User: The target is the bacterial ribonuclease VapC: MIVLLASTVLIDVLRARANRRAQLAELVEGGHTLATTALNIGEVYAGMRPGEEAKTEAFLSGLECYPITAAIARRAGSLKGKWAQKGRTLTLADMLVAATALEHDLTLMTDNRKDFPVAGLHLLP

The starting binder is this nanobody: QLQLVESGGGLVQAGGSMRLSCAASRNVNKFTMGWHRQAPGKQRELVAKIFAFLEFYADSVKGRFTISRDNTKNTVYLQMNSLKVEDTAVYYCAARHQRGTEVYWGQGTQVTVSS

The predicted pose of the binder on its target:
């Protein structure tokens, strides 16, 4: 399967937190593909600490990277709008990641399952 | 279209150390790079793999061997410490793009550990 890594997962790998390195190691060993979106790359760089540049580039350059297309953006906006009508505000950033996973039939790895109340979305804790 | 060239093998005393190198003919950032070995009369077995900075080791070498990579040189390394006679084998560099199934192999380098 292709596993789409949310920003918190990427950061946990880079900072050796939450046993994420071992978890991703098992996925790669199992023949799975690791991916992220262009949005998540931007979020990682925005939060990057001094001295992390080389490690961050080495890690992210190894991942498959999905672009945020107009079709993905439209789908994300519709998901966010649907939940806003139900009184729940989900971030556009999370819905862009969810829409990317739906568009390409990816499994999304995230710490925050409750932020992704999206039908048809496969989640991996 | 990806060529791998191993170097660094040879004869070493038990308890000694040796470093293998594998030079790739092009950028391998999105590849899982690895070392396999084959002793006479045995099947080829995984020794270590690396994807980005994620390292994987066979139980038999864990704590003794270290895989690393330098993407600026398109090179992967295997540092072998505390060598044992049972580490004697031909060591092969391997590479696989994470979206592909084809495995590229080097020609192998002999490592001989004498007691």
């Amino acid at each position: 399967m292709i596993v789409l890594l949310a920003s918190t997962v990427l950061i946990d790998v880079l900072r050796a937190r939450a046993n994420r390195r071992a978890q991703l190691a098992e996925l790669v060993e199992g023949g799975h593909t690791l991916a992220t979106t262009a949005l998540n790359i931007g979020e990682v760089y925005a939060g990057m600490r001094p001295g992390e540049e080389a490690k961050t580039e080495a890690f992210l350059s190894g991942l498959e990277c999905y672009p945020i297309t107009a079709a993905i953006a439209r789908r994300a906006g519709s998901l966010k709008g649907k939940w806003a009508q139900k009184g729940r505000t989900l971030t556009l950033a999370d819905m862009l990641v969810a829409a990317t996973a739906l568009e390409h039939d990816l499994t999304l790895m995230t710490d925050n399952r409750k932020d992704f109340p999206v039908a048809g979305l496969h989640l991996l804790p | 279209q990806l060529q791998l060239v191993e170097s660094g093998g040879g004869l070493v005393q038990a308890g000694g150390s040796m470093r293998l190198s594998c030079a790739a003919s092009r950028n391998v950032n999105k590849f899982t790079m690895g070392w396999h070995r084959q002793a006479p009369g045995k099947q080829r077995e995984l020794v270590a793999k690396i994807f980005a900075f994620l390292e994987f080791y066979a139980d038999s070498v864990k704590g003794r061997f270290t895989i690393s990579r330098d993407n600026t040189k398109n090179t992967v390394y295997l540092q072998m410490n505390s060598l044992k006679v049972e580490d004697t084998a031909v060591y092969y560099c391997a590479a696989r793009h994470q979206r592909g199934t084809e495995v590229y192999w080097g020609q192998g380098t002999q490592v001989t550990v004498s007691s």

Where do they meet?

Reply: The site spans target helix residues, including V13, R21, A25, V28, E29, F59 and G62, and strand residues T33, L34 and E64. Numbering is sequential along each chain, not by an antibody scheme. All structures and outcomes here come from comparing computed models, not from measurement.

User: The first step changes the binder by K30→Y + A52→M. K30 in CDR1 rests on target G62, and A52 in CDR2 on target F59. What happens?

Reply: The modelled interaction gets much weaker, so the start remains the working design. No reliable pose emerges, leaving crowding by the bulkier side chains only a guess.

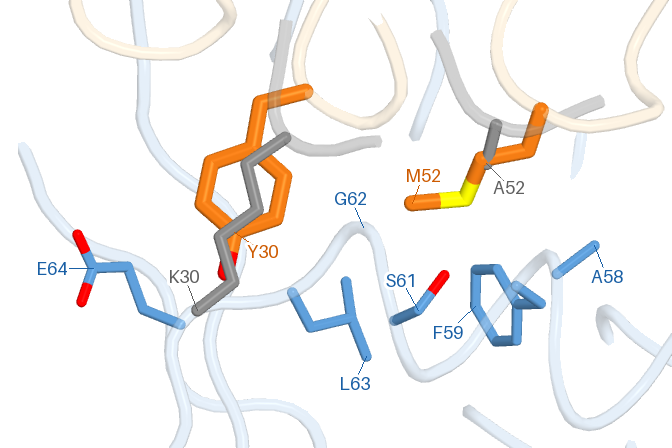
K30→Y + A52→M near target F59 and G62, with old side chains gray, new ones orange and target residues blue. These views use one predicted model apiece and draw its polar contacts as dashes; the text counts only contacts that most of the models share.

User: What about T32→V + F51→L? T32 grazes target V28, while F51 lies against target V28, L34 and G62.

Reply: The pair is predicted to be beneficial and is kept. V32 now meets target V28, and L51 retains V28 and L34. Binder K30 gains a hydrogen bond to the target L63 backbone, while binder F53 and F56 lose target K55 and A25, respectively. Compact nonpolar side chains may suit this hydrophobic patch, though neither change is isolated.

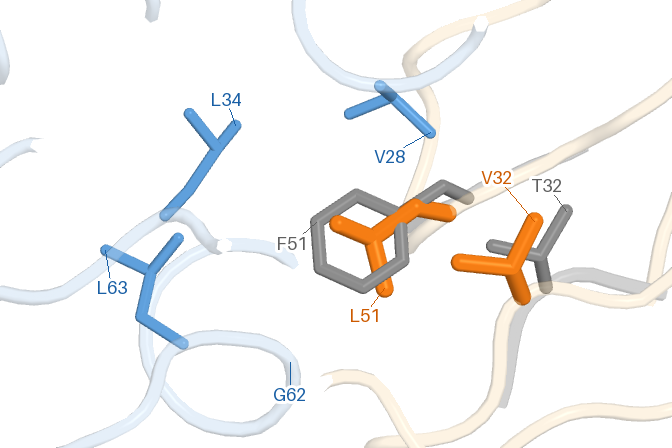
T32→V + F51→L beside target V28, L34 and G62.

User: Next is F56→T + R99→A. F56 touches target E26 and E29. R99 in CDR3 forms a salt bridge with target E64 and a hydrogen bond with Y66.

Reply: This is superior by the score and becomes the working design. T56 sits against target A25 and E29, and A99 still touches target E64. Arginine's polar bonds are gone, so the contacts do not readily explain the gain.

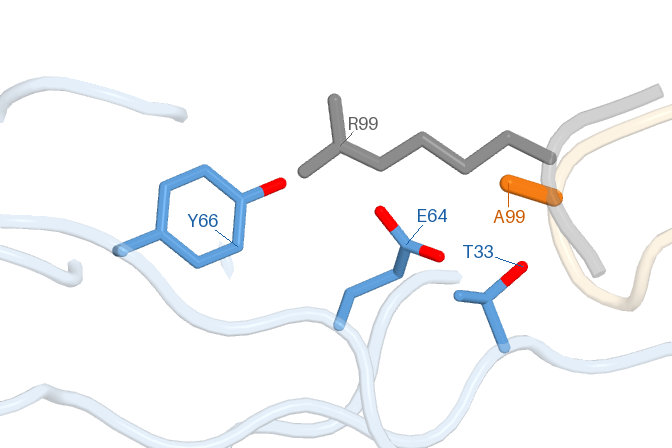
R99→A with target T33, E64 and Y66.

User: And F53→N + T56→S? F53 nestles among target V13, L14, R21 and F59, and T56 meets target A25 and E29.

Reply: The step is predicted to be neutral and is not adopted. N53 only brushes target V13, R21 and F59, and S56 hardly reaches target E29. Why the lost packing costs so little is unclear.

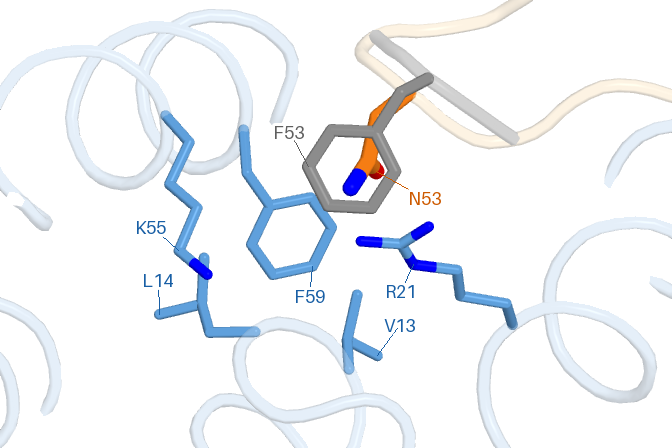
F53→N among target V13, L14, R21 and F59.

User: How does K30→R + Q98→F fare? K30 contacts target G62 and the L63 backbone. Q98 lies on target T33, bonds to it through its own backbone, and hydrogen-bonds to the backbones of target L34 and G62.

Reply: It is far inferior by the score and is dropped, with no dependable pose. Phenylalanine lacks glutamine's hydrogen-bonding amide, a plausible cause, but the arginine may contribute.

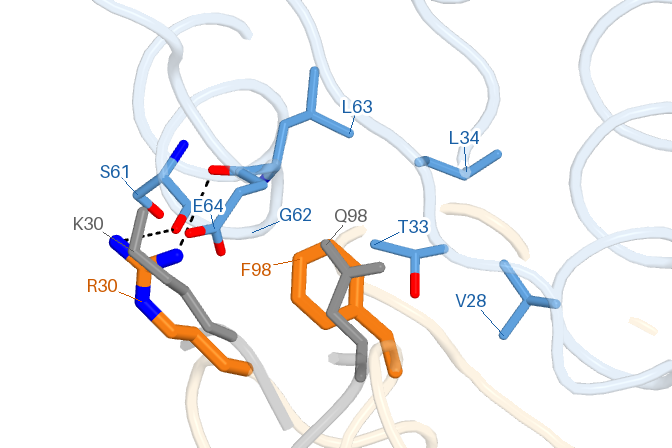
K30→R + Q98→F near target T33, L34, G62 and L63.

User: Consider K30→N + R96→V. K30 bonds to the target L63 backbone, while R96 skims target V28 and G31.

Reply: The modelled interaction weakens sharply, and the working design stands. N30 still touches target G62 but bonds to E64 instead of L63. V96 has no stable partner, and binder L51 picks up target G62. Losing the backbone bond or the positive charges may be responsible.

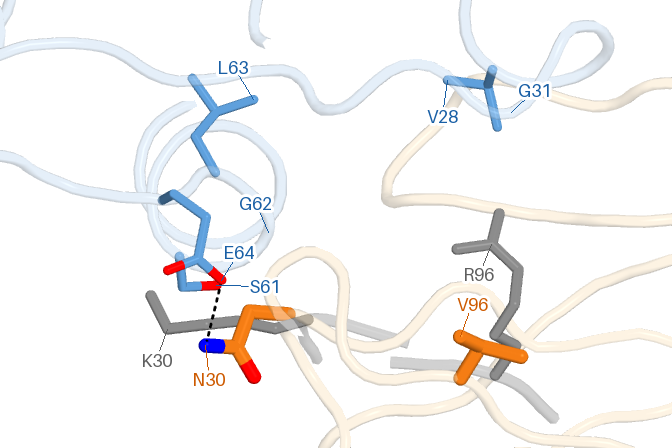
K30→N + R96→V with target V28, G31, L63 and E64.

User: What of L51→T + A99→Y, where L51 touches target V28 and A99 touches target E64?

Reply: It is predicted to be strongly deleterious and is set aside. The binder cannot be placed with confidence. Threonine may cover target V28 poorly, or tyrosine may fit badly.

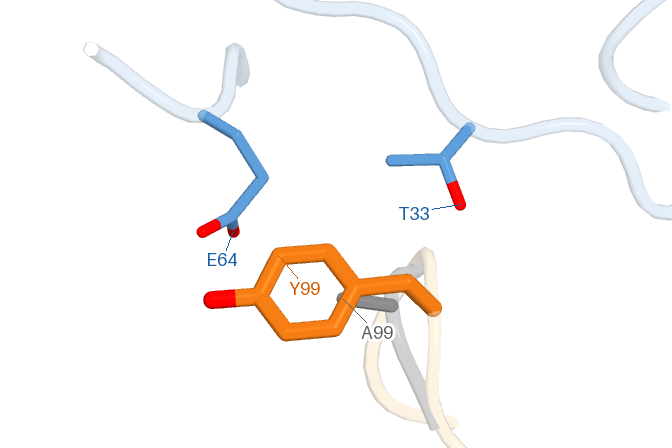
A99→Y by target T33 and E64, overlaid on the earlier design's pose.

User: Then L51→I + Q98→T? L51 leans on target V28, and Q98 links target T33, L34 and G62.

Reply: This variant is discarded as far inferior by the score, and its pose is uncertain. Both replacements branch near the backbone, and threonine is probably too short to reproduce glutamine's bonds.

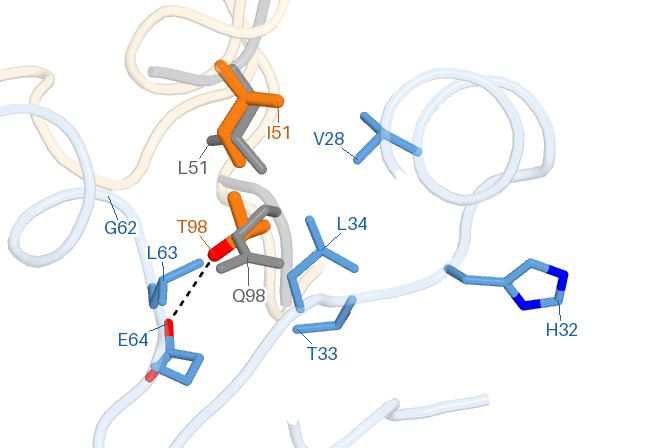
L51→I + Q98→T near target V28, T33, L34 and G62.

User: Take V32→L + R96→H. V32 contacts target V28, and R96 lightly touches target V28 and G31.

Reply: A much weaker modelled interaction rules the pair out. L32 still meets target V28, while H96 has no consistent contact. Binder K49 gains packing against target E29, but binder K30 loses its bond to target L63, and A99 leaves target E64. The larger leucine might shift the binder, though histidine could also matter.

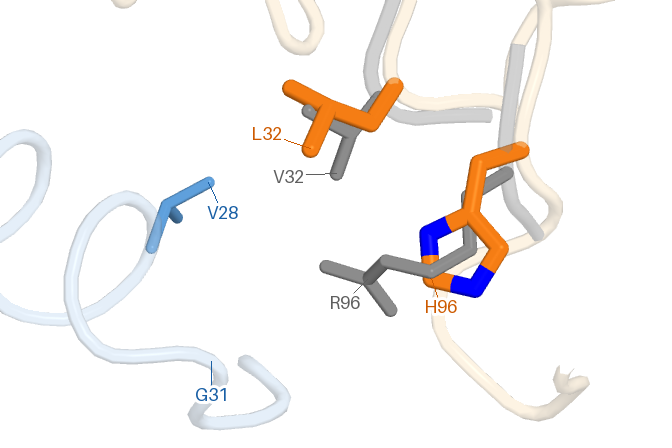
V32→L + R96→H beside target V28 and G31.

User: What follows from Q98→M + A99→R? Q98 hydrogen-bonds to target T33, L34 and G62, and A99 rests on target E64.

Reply: The prediction is strongly deleterious, so neither stays. M98 touches target T33 without any of those bonds, and R99 meets target E64 without its earlier salt bridge. Binder K30 also loses its bond to target L63, and T56 its contact with target A25. Methionine is close to glutamine in size, suggesting that filling the space is not enough.

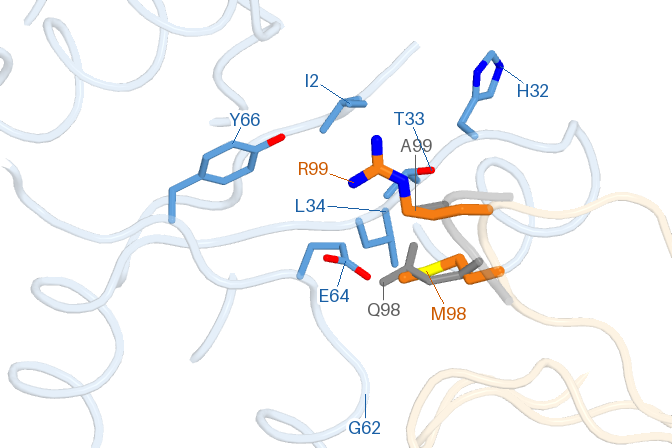
Q98→M + A99→R with target T33, L34, G62 and E64.

User: And T56→N + Q98→L? T56 lies against target A25 and E29, while Q98 bonds to target T33, L34 and G62.

Reply: By the score it is greatly inferior, and it is not kept. There is no trustworthy pose, but leucine's lack of an amide may again matter.

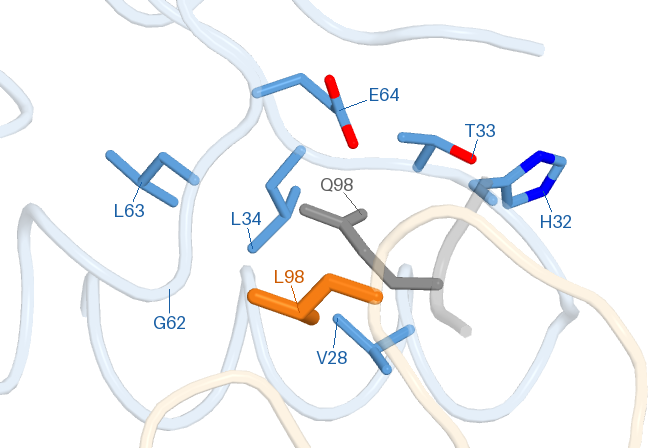
Q98→L near target T33, L34 and G62.

User: Now K30→I + L51→I. K30 contacts target G62 and L63, and L51 contacts target V28.

Reply: The modelled interaction gets far weaker, leaving the working design unchanged. I30 touches target G62 with no bond to L63, I51 keeps target V28, and binder L54 loses target A25. Lysine's missing amine or isoleucine's different shape could be the cause.

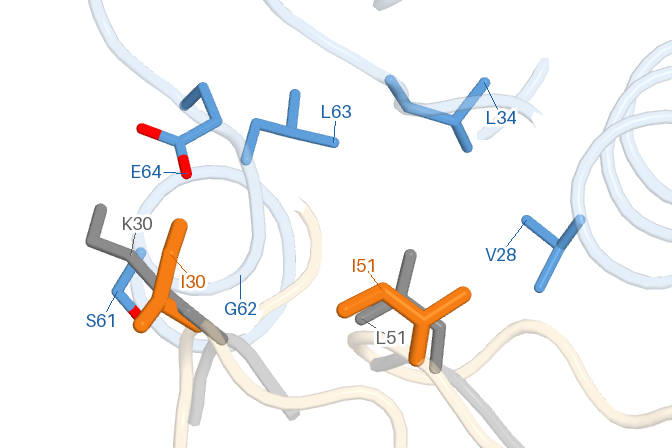
K30→I + L51→I beside target V28, G62 and L63.

User: With those same starting contacts, what does K30→S + L51→T do?

Reply: It is predicted to be highly deleterious and is rejected. No pose is credible. These short polar side chains may lack both lysine's reach and leucine's hydrophobic surface.

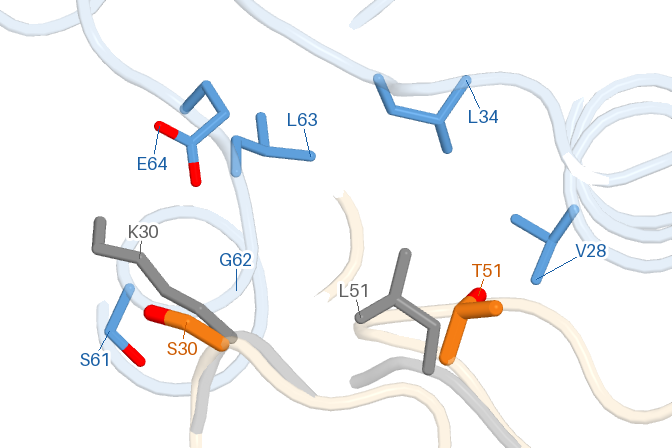
K30→S + L51→T near target V28, G62 and L63, overlaid on the earlier design's pose.

User: How about F53→R + Q98→I? F53 sits among target V13, L14, R21 and F59, and Q98 bonds to target T33, L34 and G62.

Reply: The result is far inferior by the score and goes no further. With the placement unresolved, repulsion from target R21 and loss of the binder's amide are only possible reasons.

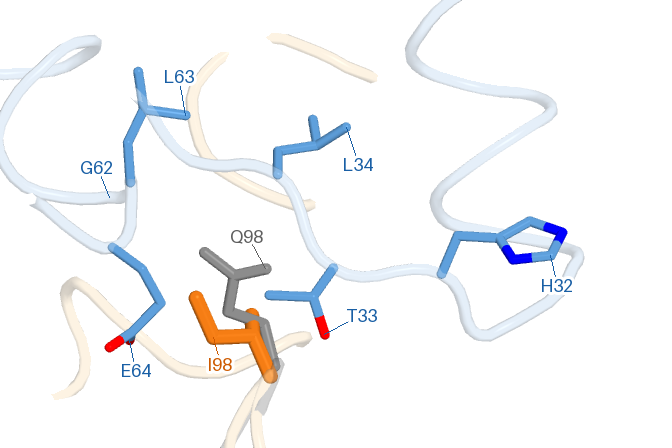
Q98→I by target T33, L34 and G62, overlaid on the earlier design's pose.

User: Next is A52→T + E55→A. A52 touches target F59, and binder E55 just grazes target A25.

Reply: The modelled interaction gets stronger, and both changes join the working design. T52 reaches target G62 as well as F59, A55 remains at the fringe of target A25, and binder K30 now nestles against target L63. Threonine may fill a small gap, or removing a negative charge may help near the target's acidic residues.

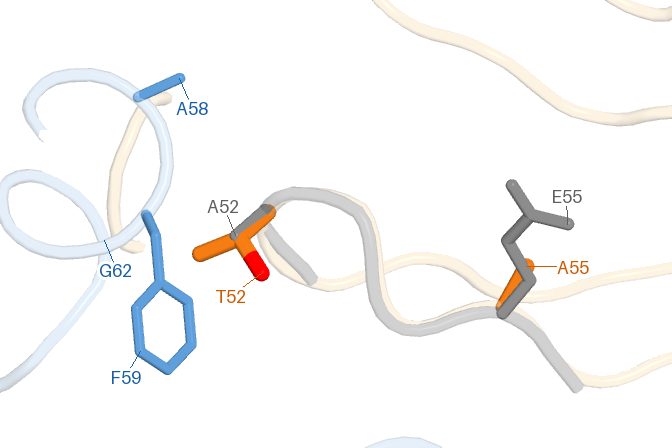
A52→T + E55→A with target A58, F59 and G62.

User: And K30→V + F53→Y? K30 lies along target S61, G62 and L63, and F53 against target V13, R21, K55 and F59.

Reply: This step is predicted to be strongly deleterious and is not retained. It yields no reliable pose. Valine may be too short, or tyrosine's hydroxyl hard to accommodate.

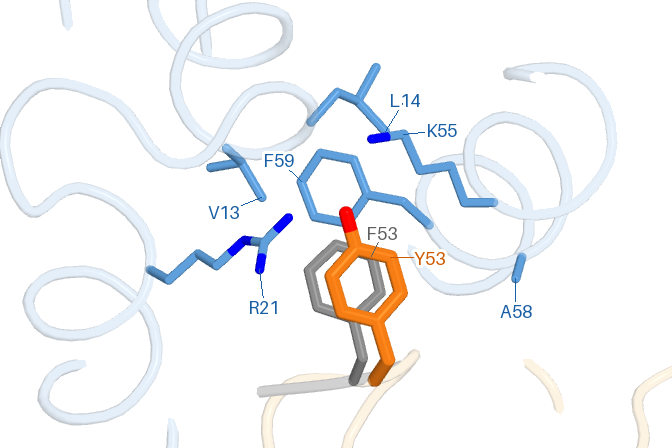
F53→Y among target V13, R21, K55 and F59.

User: Which design ranks highest overall?

Reply: The one carrying T32→V + F51→L + A52→T + E55→A + F56→T + R99→A. It is far superior to the start by the score, with a confidently predicted interface.

Its sequence is: QLQLVESGGGLVQAGGSMRLSCAASRNVNKFVMGWHRQAPGKQRELVAKILTFLATYADSVKGRFTISRDNTKNTVYLQMNSLKVEDTAVYYCAARHQAGTEVYWGQGTQVTVSS

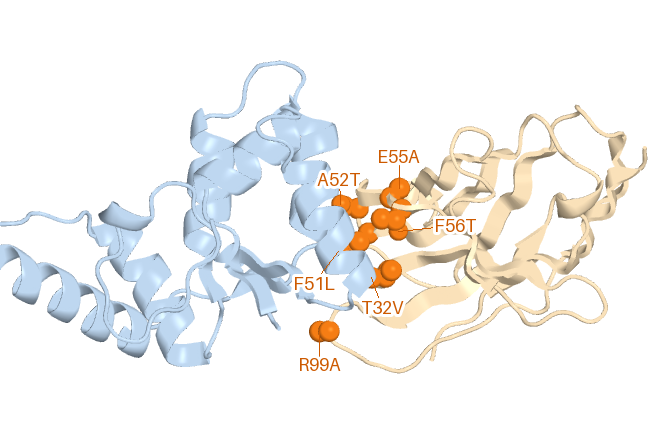
The final complex, with the target pale blue, the binder pale orange and side chains that differ from the start as orange spheres.

User: What does this target want from a binder?

Reply: The predictions favor binder Q98, hydrogen-bonding to target T33, L34 and G62, and binder K30, stretched along target S61 to L63. Every variant replacing either fares much worse, although each also carries a second change.

They also favor moderately sized nonpolar side chains, binder V32 and L51, over target V28. Small residues suit the surrounding positions: binder T52 at target F59 and G62, binder T56 at target A25 and E29, and binder A99 at target E64. Binder F53 and L54 cover the helical surface around target R21, though the neutral step suggests the ring is dispensable.

The models argue against giving up the amide at binder position 98, replacing the lysine at 30, or putting isoleucine or threonine at 51. Replacing binder R96 also calls for caution, despite its sparse contacts.